# Designing a nanobody against the ribonuclease P protein

The target is the protein component of bacterial ribonuclease P: MSESLKNSQQFGNVYKNGKSFANKYLVMYVCKNELSINRLGISVSKKVGNSVVRHRISRLIRESYRLNDSISNSGLDIVIVARAGSKGKNYSEISSALMHLAKLHKIISSSEPDRN

The starting nanobody, numbered sequentially along its chain, is: QVQLVESGGGSVQAGGSLRLSCAASGTISDFDTLGWFRQAPGKEREGVAALDTVSGSTYYADSVKGRFTVSLDNAKNTVYLQMNSLKPEDTALYYCAAAYQRLKRPLSSYNYAYWGQGTQVTVSA

Computed backbone of the complex, before any changes:
């Protein structure tokens, strides 16, 4: 289980110092922290829609992250940015996009897949 | 699924020119960063040229500055690498790469999520 990033300085550190990958729907930034647990931040582009639409996408990202037991605690600050392309996407699409980026970042701990 | 396909590789004598193309199955200008990389046998893949499509800025490895030019043609949905004054040392498999986000180090391969299969360039003395 992870905690949330709480302020703009924590987000800013991850944007400045973190490694990033993106697909059509999401950007994922990953940065080491000085803790033994992960912290998650979510940002949703205003291009995705109004506050109701953005809250929905944010919730889908948070639930996808929370329910994915294969992303282990390893002292990471993670920021997930929803891009305009995520507009209207369902849970399955968001979850698949998140897992794609987690695999690229090599933060999946449970299986022996290679990332060549 | 975005696919990148390189073309334009081949054999040329030193001093010659080649133009590589990279076509995308999606819209190429949706990527904020486009890059060209190369890998010679037994060597690590290295960044050659890159384009930030948001700012228009271009980036080049020192070994190719003044000889290579990266460009984007939105109408043809294609990014190009014009390679002039080719040297035997330029012999390599050349890859097109793309990132949906802007990259702080566009010549580093680590942040590109999408890659082509490569096109061979061989420069004979």
């Amino acid at each position: 289980m992870s905690e949330s990033l709480k302020n703009s300085q924590q987000f800013g550190n991850v944007y400045k110092n973190g490694k990033s990958f993106a697909n059509k729907y999401l950007v994922m930034y990953v940065c080491k922290n000085e803790l033994s647990i992960n912290r998650l931040g979510i940002s949703v582009s205003k291009k995705v829609g109004n506050s109701v639409v953005r809250h929905r996408i944010s919730r889908l990202i948070r639930e996808s992250y929370r329910l994915n037991d294969s992303i282990s605690n390893s002292g990471l600050d993670i920021v997930i940015v929803a891009r305009a392309g995520s507009k209207g996407k369902n849970y399955s699409e968001i979850s698949s996009a998140l897992m794609h980026l987690a695999k690229l970042h090599k933060i999946i701990s449970s299986s022996e897949p290679d990332r060549n | 699924q975005v696919q990148l396909v390189e073309s334009g590789g081949g054999s040329v004598q030193a001093g010659g020119s080649l133009r590589l193309s990279c076509a995308a199955s999606g819209t190429i200008s949706d990527f904020d960063t486009l890059g060209w990389f190369r890998q010679a046998p037994g060597k690590e893949r290295e960044g050659v040229a890159a384009l930030d499509t948001v700012s228009g800025s271009t980036y080049y490895a020192d070994s190719v500055k003044g000889r290579f030019t990266v460009s984007l043609d939105n109408a043809k949905n294609t990014v190009y690498l014009q390679m002039n004054s080719l040297k035997p040392e330029d012999t390599a498999l050349y890859y097109c790469a793309a990132a949906y986000q802007r990259l702080k180090r566009p010549l580093s391969s680590y942040n590109y999520a999408y890659w082509g299969q490569g096109t061979q360039v061989t420069v004979s003395a």

All structures and binding changes here come from computer predictions, not from lab measurements.

The first round tries D30->Y + A113->V. With these swaps in place, the binder is predicted to fall far short of the parent sequence, the best design so far. In the parent, binder D30 in the CDR1 loop grazes target R83, and binder A113 in CDR3 brushes target F21, A22 and L104. The variant has no reliable bound structure. Larger side chains may crowd these spots, but either swap could be responsible, and neither is kept.

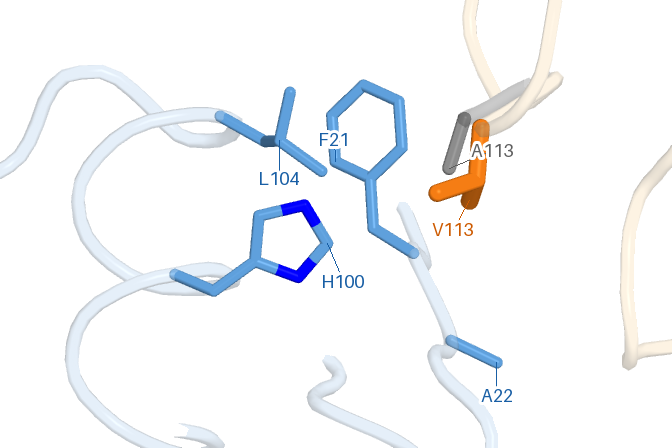
A113->V overlaid on the parent pose near target F21, A22, H100 and L104, with the old side chain gray, the new one orange and target residues blue. Throughout, dashed lines are the polar contacts of just the one model drawn; a bond that most other predictions lack is treated as absent in the text.

Round two adds Y100->D + N111->V to the binder, which is expected to make binding much weaker. The binder's Y100 rests against target A22, N23, K24 and R83, while its N111 hydrogen bonds to the backbone of target S20. The new contacts are uncertain, but aspartate lacks tyrosine's broad ring and valine's side chain cannot hydrogen bond, so both CDR3 swaps plausibly remove something useful. The parent stays.

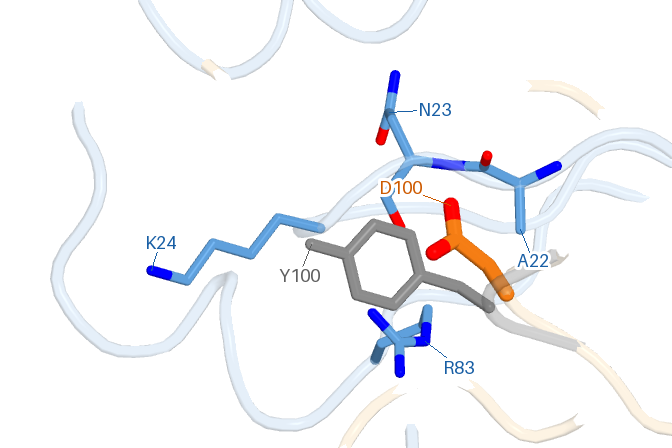
Y100->D overlaid on the parent pose beside target A22, N23, K24 and R83.

Carrying N111->T + A113->W in round three, the binder is predicted to attach far less firmly, and the pair is dropped. No dependable pose emerges. Threonine may be too short to reach the backbone of target S20 as asparagine does, and tryptophan may not fit where alanine just meets target F21, A22 and L104.

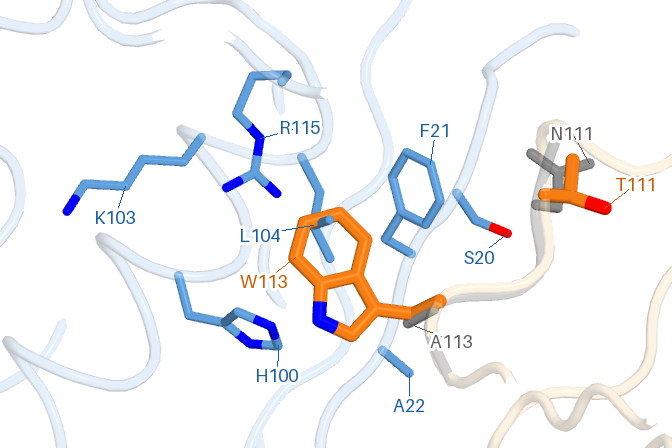
N111->T + A113->W overlaid on the parent pose among target S20, F21, A22, H100 and L104.

The short version for round four, K104->T + N111->D: likely worse binding. Binder K104, in CDR3, hydrogen bonds to the backbone of target Y15 and K16 in a helix, whereas threonine makes no lasting contact. Binder D111 keeps the bond to the backbone of target S20.

Nearby, binder Y100 and Y114 gain hydrogen bonds to target R83 and A22 respectively, and binder A113 settles against target F21. Binder Q101 loses its packing with target F21, as does binder Y114 with target N23. Losing lysine's long reach is a plausible cause of the decline, though the new charge at binder position 111 could also matter. Neither swap is kept.

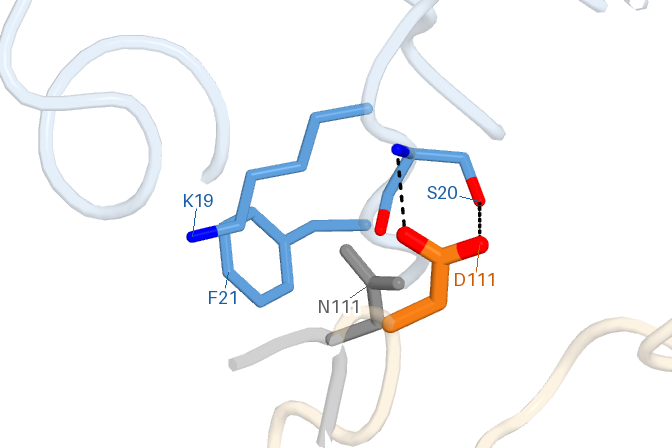
N111->D beside target K19, S20 and F21.

Round five brings S57->T + Q101->H, and the predicted affinity is improved. Binder position 57, in CDR2, has no stable contact before or after. In CDR3, glutamine 101 hydrogen bonds to target S20, including its backbone, and leans on target F21 and A22. Histidine gives up the backbone bond, keeps the other contacts and adds packing against target S20 and V27.

Elsewhere, binder Y100 gains a backbone hydrogen bond to target R83, and binder A113 packs against target F21. Binder K104 loses its bond to target K16, and binder Y114 eases off target N23. Histidine's flat, polar ring probably suits these strands by offering both packing and hydrogen bonding, although it is not tested alone. Both swaps enter the parent sequence.

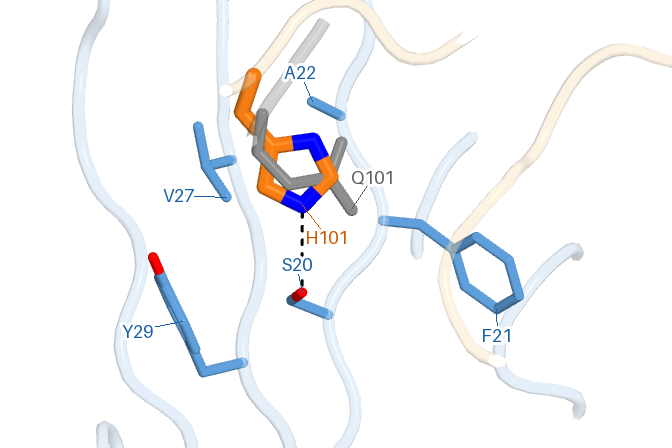
Q101->H with target S20, F21, A22, V27 and Y29.

With Y100->Q + Y110->H in place for round six, the modelled binder underperforms the new parent by a wide margin. The parent's Y100 lies against the target's A22 to K24 stretch and R83, and its Y110, also in CDR3, lies against target K19. The variant cannot be placed with confidence. Flexible glutamine may be a poor substitute for a ring, but its effect cannot be separated from the histidine's. Both are discarded.

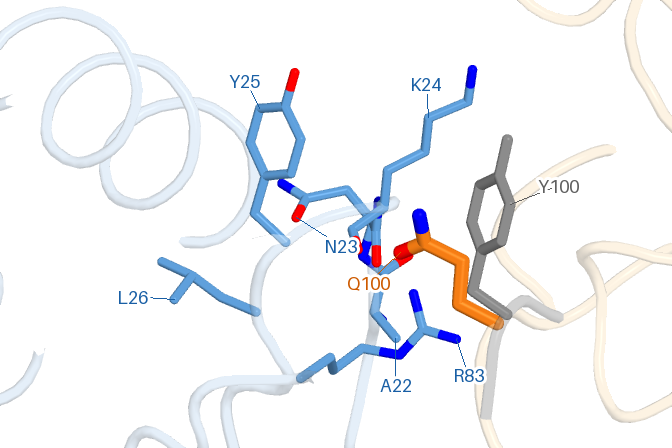
Y100->Q overlaid on the parent pose near target A22, N23, K24 and R83.

Round seven adds D32->E + Y110->D, which is expected to make binding tighter. Binder position 32, in CDR1, makes no persistent contact with either side chain. At binder position 110, tyrosine's packing against target K19 gives way to an aspartate that only skims target K19 and F21. The contacts alone do not explain the gain. A negative charge near the lysine may help, but no salt bridge appears. Both swaps are carried forward into the parent sequence.

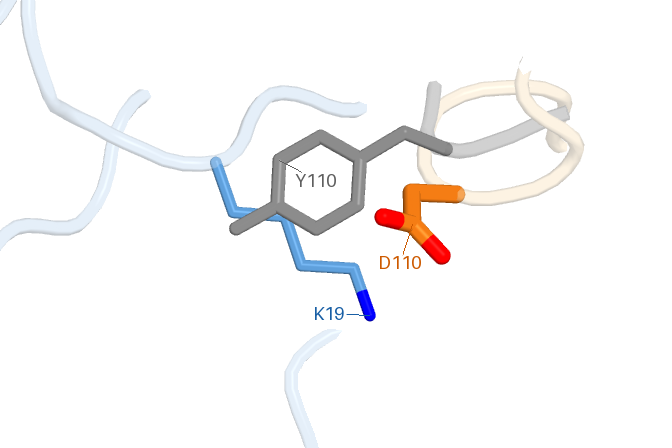
Y110->D beside target K19.

Carrying K104->N + Y114->N in round eight, the binder is predicted to hold on much less firmly. The parent's K104 bonds to the backbone of target Y15, and its Y114, in CDR3, lightly touches target A22, N23 and H100. There is no trustworthy pose to inspect, but asparagine may be too short to reach the helix from 104 and too small to replace the ring at 114. The parent stands.

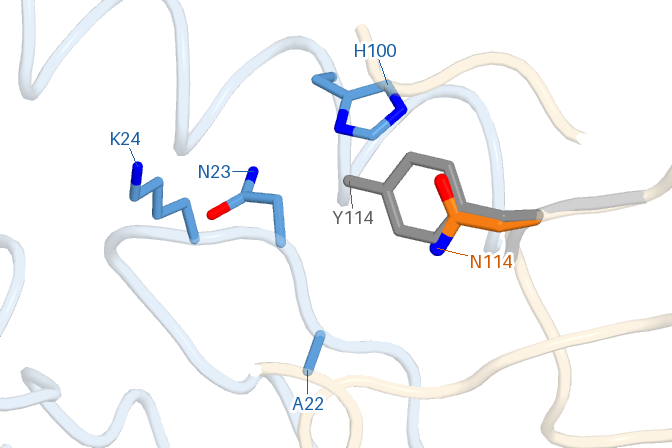
Y114->N overlaid on the parent pose near target A22, N23, K24 and H100.

The short version for round nine, N111->Y + Y114->H: much worse predicted binding. Binder N111 by now both bonds to and packs against target S20, and a bulky tyrosine may not fit that close approach. Histidine also changes the ring that brushes target A22, N23 and H100. With the bound arrangement unresolved, these remain guesses, and the pair is set aside.

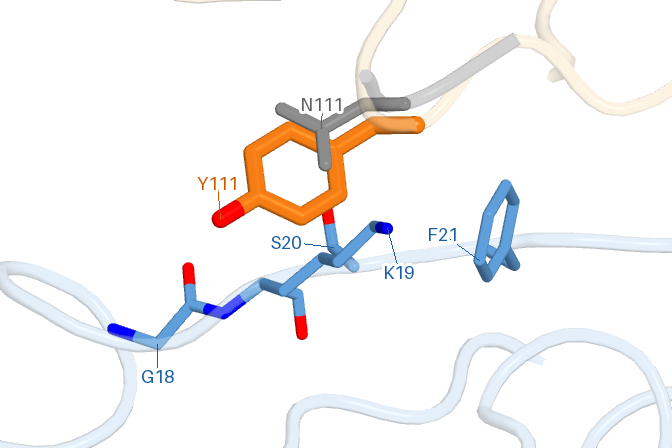
N111->Y overlaid on the parent pose along target G18, K19, S20 and F21.

Round ten tries H101->Y + A113->Y, and the computed affinity is badly compromised. Binder H101 nestles against target S20, F21, A22 and V27, with binder A113 also close to F21 and A22. Putting tyrosines at both positions could overcrowd this patch, though no reliable structure confirms it. Neither swap is kept.

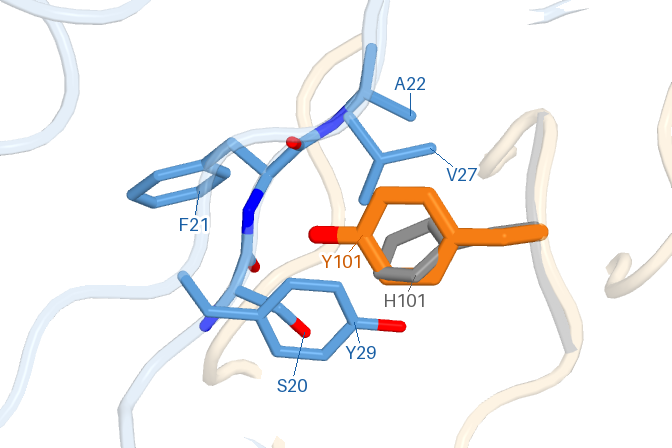
H101->Y overlaid on the parent pose with target S20, F21, A22, V27 and Y29.

With D110->E + Y114->D in round eleven, the binder is predicted to trail far behind the parent sequence. Glutamate skims target K19 and F21 just as aspartate does, while binder D114 loses tyrosine's light contact with target A22, N23 and H100. A salt bridge appears between binder D30 and target K24 but does not rescue the design. The ring at 114 may matter more than its faint contacts suggest. The parent stays.

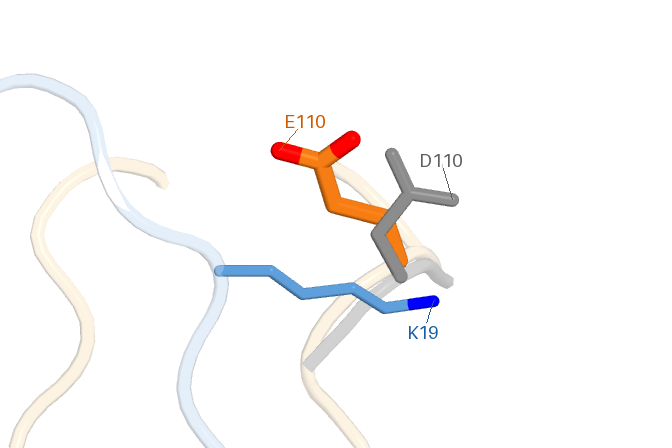
D110->E beside target K19.

Round twelve adds D110->K + N111->H, which is expected to weaken binding greatly. Binder K110 still grazes target K19 and F21, and now S20 too. Binder H111 keeps the bond to the backbone of target S20 but shifts its packing from S20 to K19. Repulsion between the lysines is one possible cause and the bulkier ring at 111 another. Both swaps are dropped.

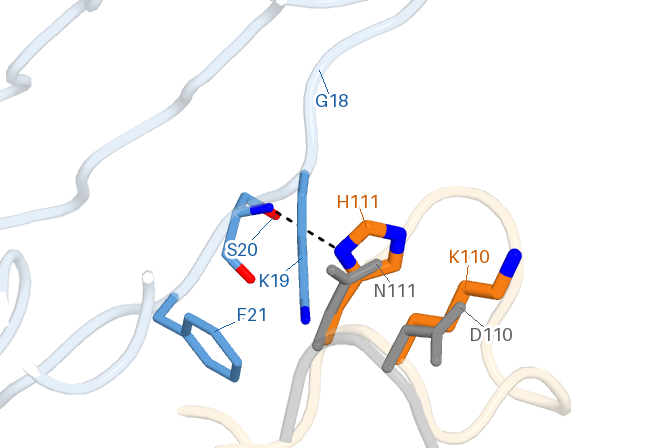
D110->K + N111->H along target G18, K19, S20 and F21.

Carrying D110->F + N111->G in round thirteen, the binder is modelled as attaching far less firmly. Phenylalanine makes fuller contact than aspartate, pressing against target K19, F21 and H105. Glycine, however, loses the hydrogen bond to target S20 and only brushes S20 and F21. The extra packing apparently cannot make up for the lost bond, the lost charge or a floppier loop, and the parent is retained.

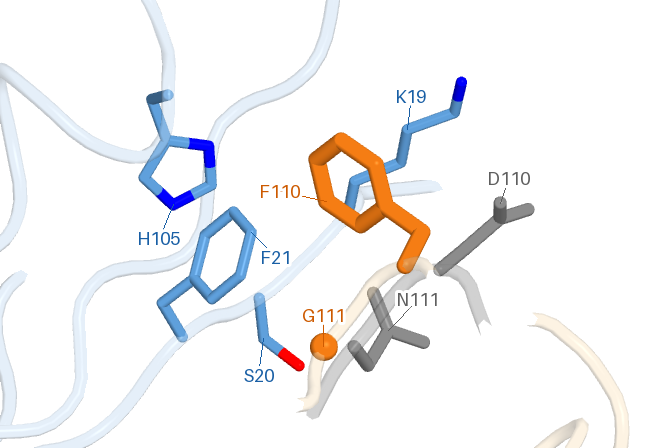
D110->F + N111->G with target K19, S20, F21 and H105.

The short version for round fourteen, Y100->W + Y112->H: binding is predicted to be far worse. Tryptophan is aromatic but may be too large for tyrosine's place against target A22, N23, K24 and R83. Binder Y112, in CDR3, only grazes target F21, though it could help shape its own loop. The variant's pose is too uncertain to distinguish these ideas, and the pair is discarded.

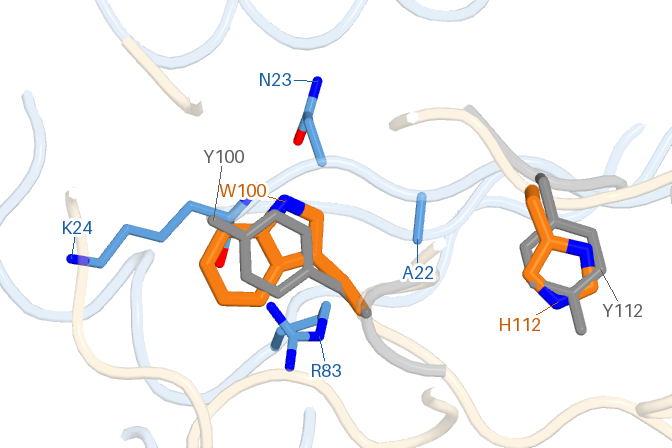
Y100->W + Y112->H with target A22, N23, K24 and R83.

Round fifteen brings Y100->L + Y112->F, and the predicted affinity is sharply reduced. Leucine is hydrophobic but offers no flat face to the target's N23 and K24 loop, while phenylalanine removes a hydroxyl from the ring near target F21. No convincing pose shows which loss matters. The parent is unchanged.

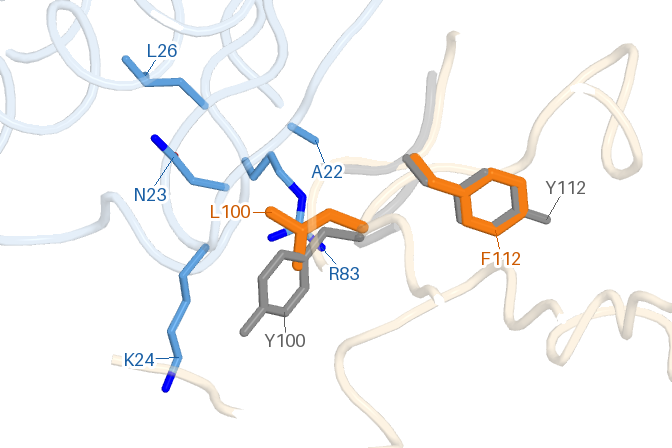
Y100->L + Y112->F overlaid on the parent pose with target A22, N23, K24, L26 and R83.

With Y100->F + D110->I in round sixteen, the modelled binder falls well below the parent sequence, by a large margin and with no clear bound position. Phenylalanine keeps the ring that meets target A22, N23, K24 and R83 but lacks the hydroxyl. Isoleucine removes the negative charge near target K19. Either could be costly, so this does not prove that the hydroxyl is needed. Neither swap is kept.

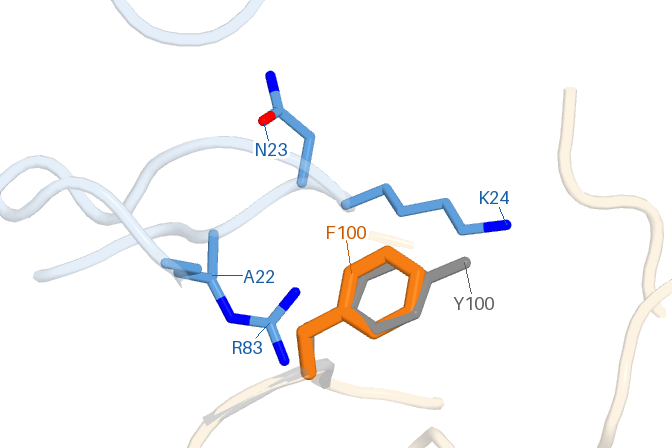
Y100->F overlaid on the parent pose beside target A22, N23, K24 and R83.

Round seventeen adds N111->Q + Y114->V, which is expected to make binding much weaker. Binder Q111 keeps the bond to the backbone of target S20, adds another to that serine and moves its packing to target K19. Binder V114 loses tyrosine's light contacts, and binder Y100 stops packing against target R83. The swaps may shift CDR3 enough to outweigh the added bond, and they are dropped.

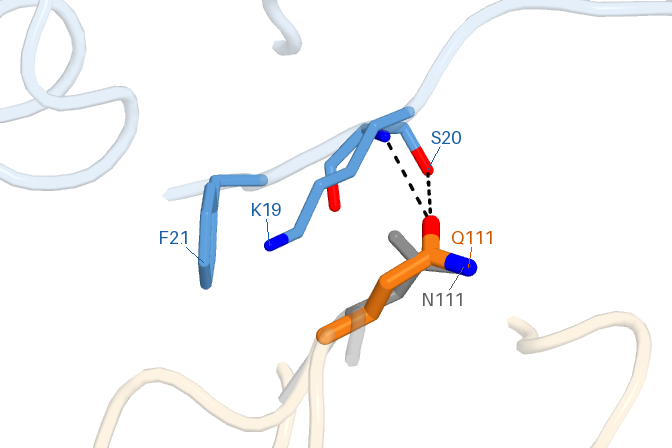
N111->Q beside target K19, S20 and F21.

The best design overall comes from round seven, carries D32->E + S57->T + Q101->H + Y110->D, and is predicted to bind far better than the start, with a confidently modelled interface: QVQLVESGGGSVQAGGSLRLSCAASGTISDFETLGWFRQAPGKEREGVAALDTVSGTTYYADSVKGRFTVSLDNAKNTVYLQMNSLKPEDTALYYCAAAYHRLKRPLSSDNYAYWGQGTQVTVSA

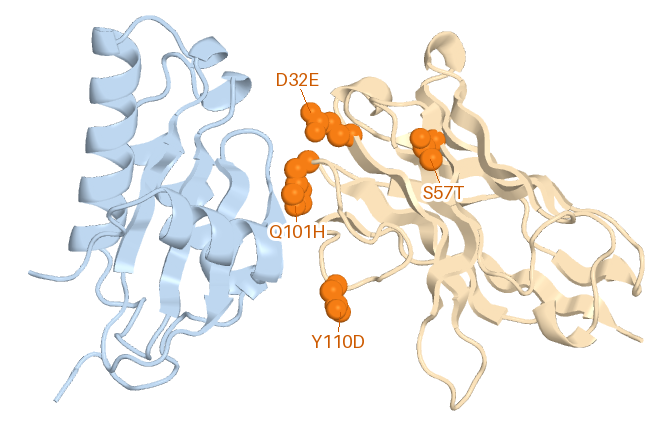
The whole final complex, with the target pale blue, the binder pale orange and the side chains that differ from the start as orange spheres.

The predictions favor a binder whose CDR3 fits closely along the target's K19 to A22 strand and the loop beyond it. Binder positions 100, 101, 104 and 111 carry that interface. They favor tyrosine at 100 to lie against target A22 to K24 and R83, and a compact polar ring, histidine, at 101 to bond to target S20 while reaching V27. At 104 they favor a long hydrogen bond donor, lysine, for the backbone of target Y15, and at 111 a short amide, asparagine, for the backbone of target S20.

Around that core, the predictions favor aspartate at binder position 110, a small residue at 113 and tyrosines at 112 and 114. They argue against replacing binder Y100 or N111, even with close relatives, and against shortening 104, enlarging 113 or placing a positive charge at 110. Since every swap comes paired with another, each preference is an inference. An added salt bridge, hydrogen bond or patch of packing does not by itself secure better predicted binding on this target.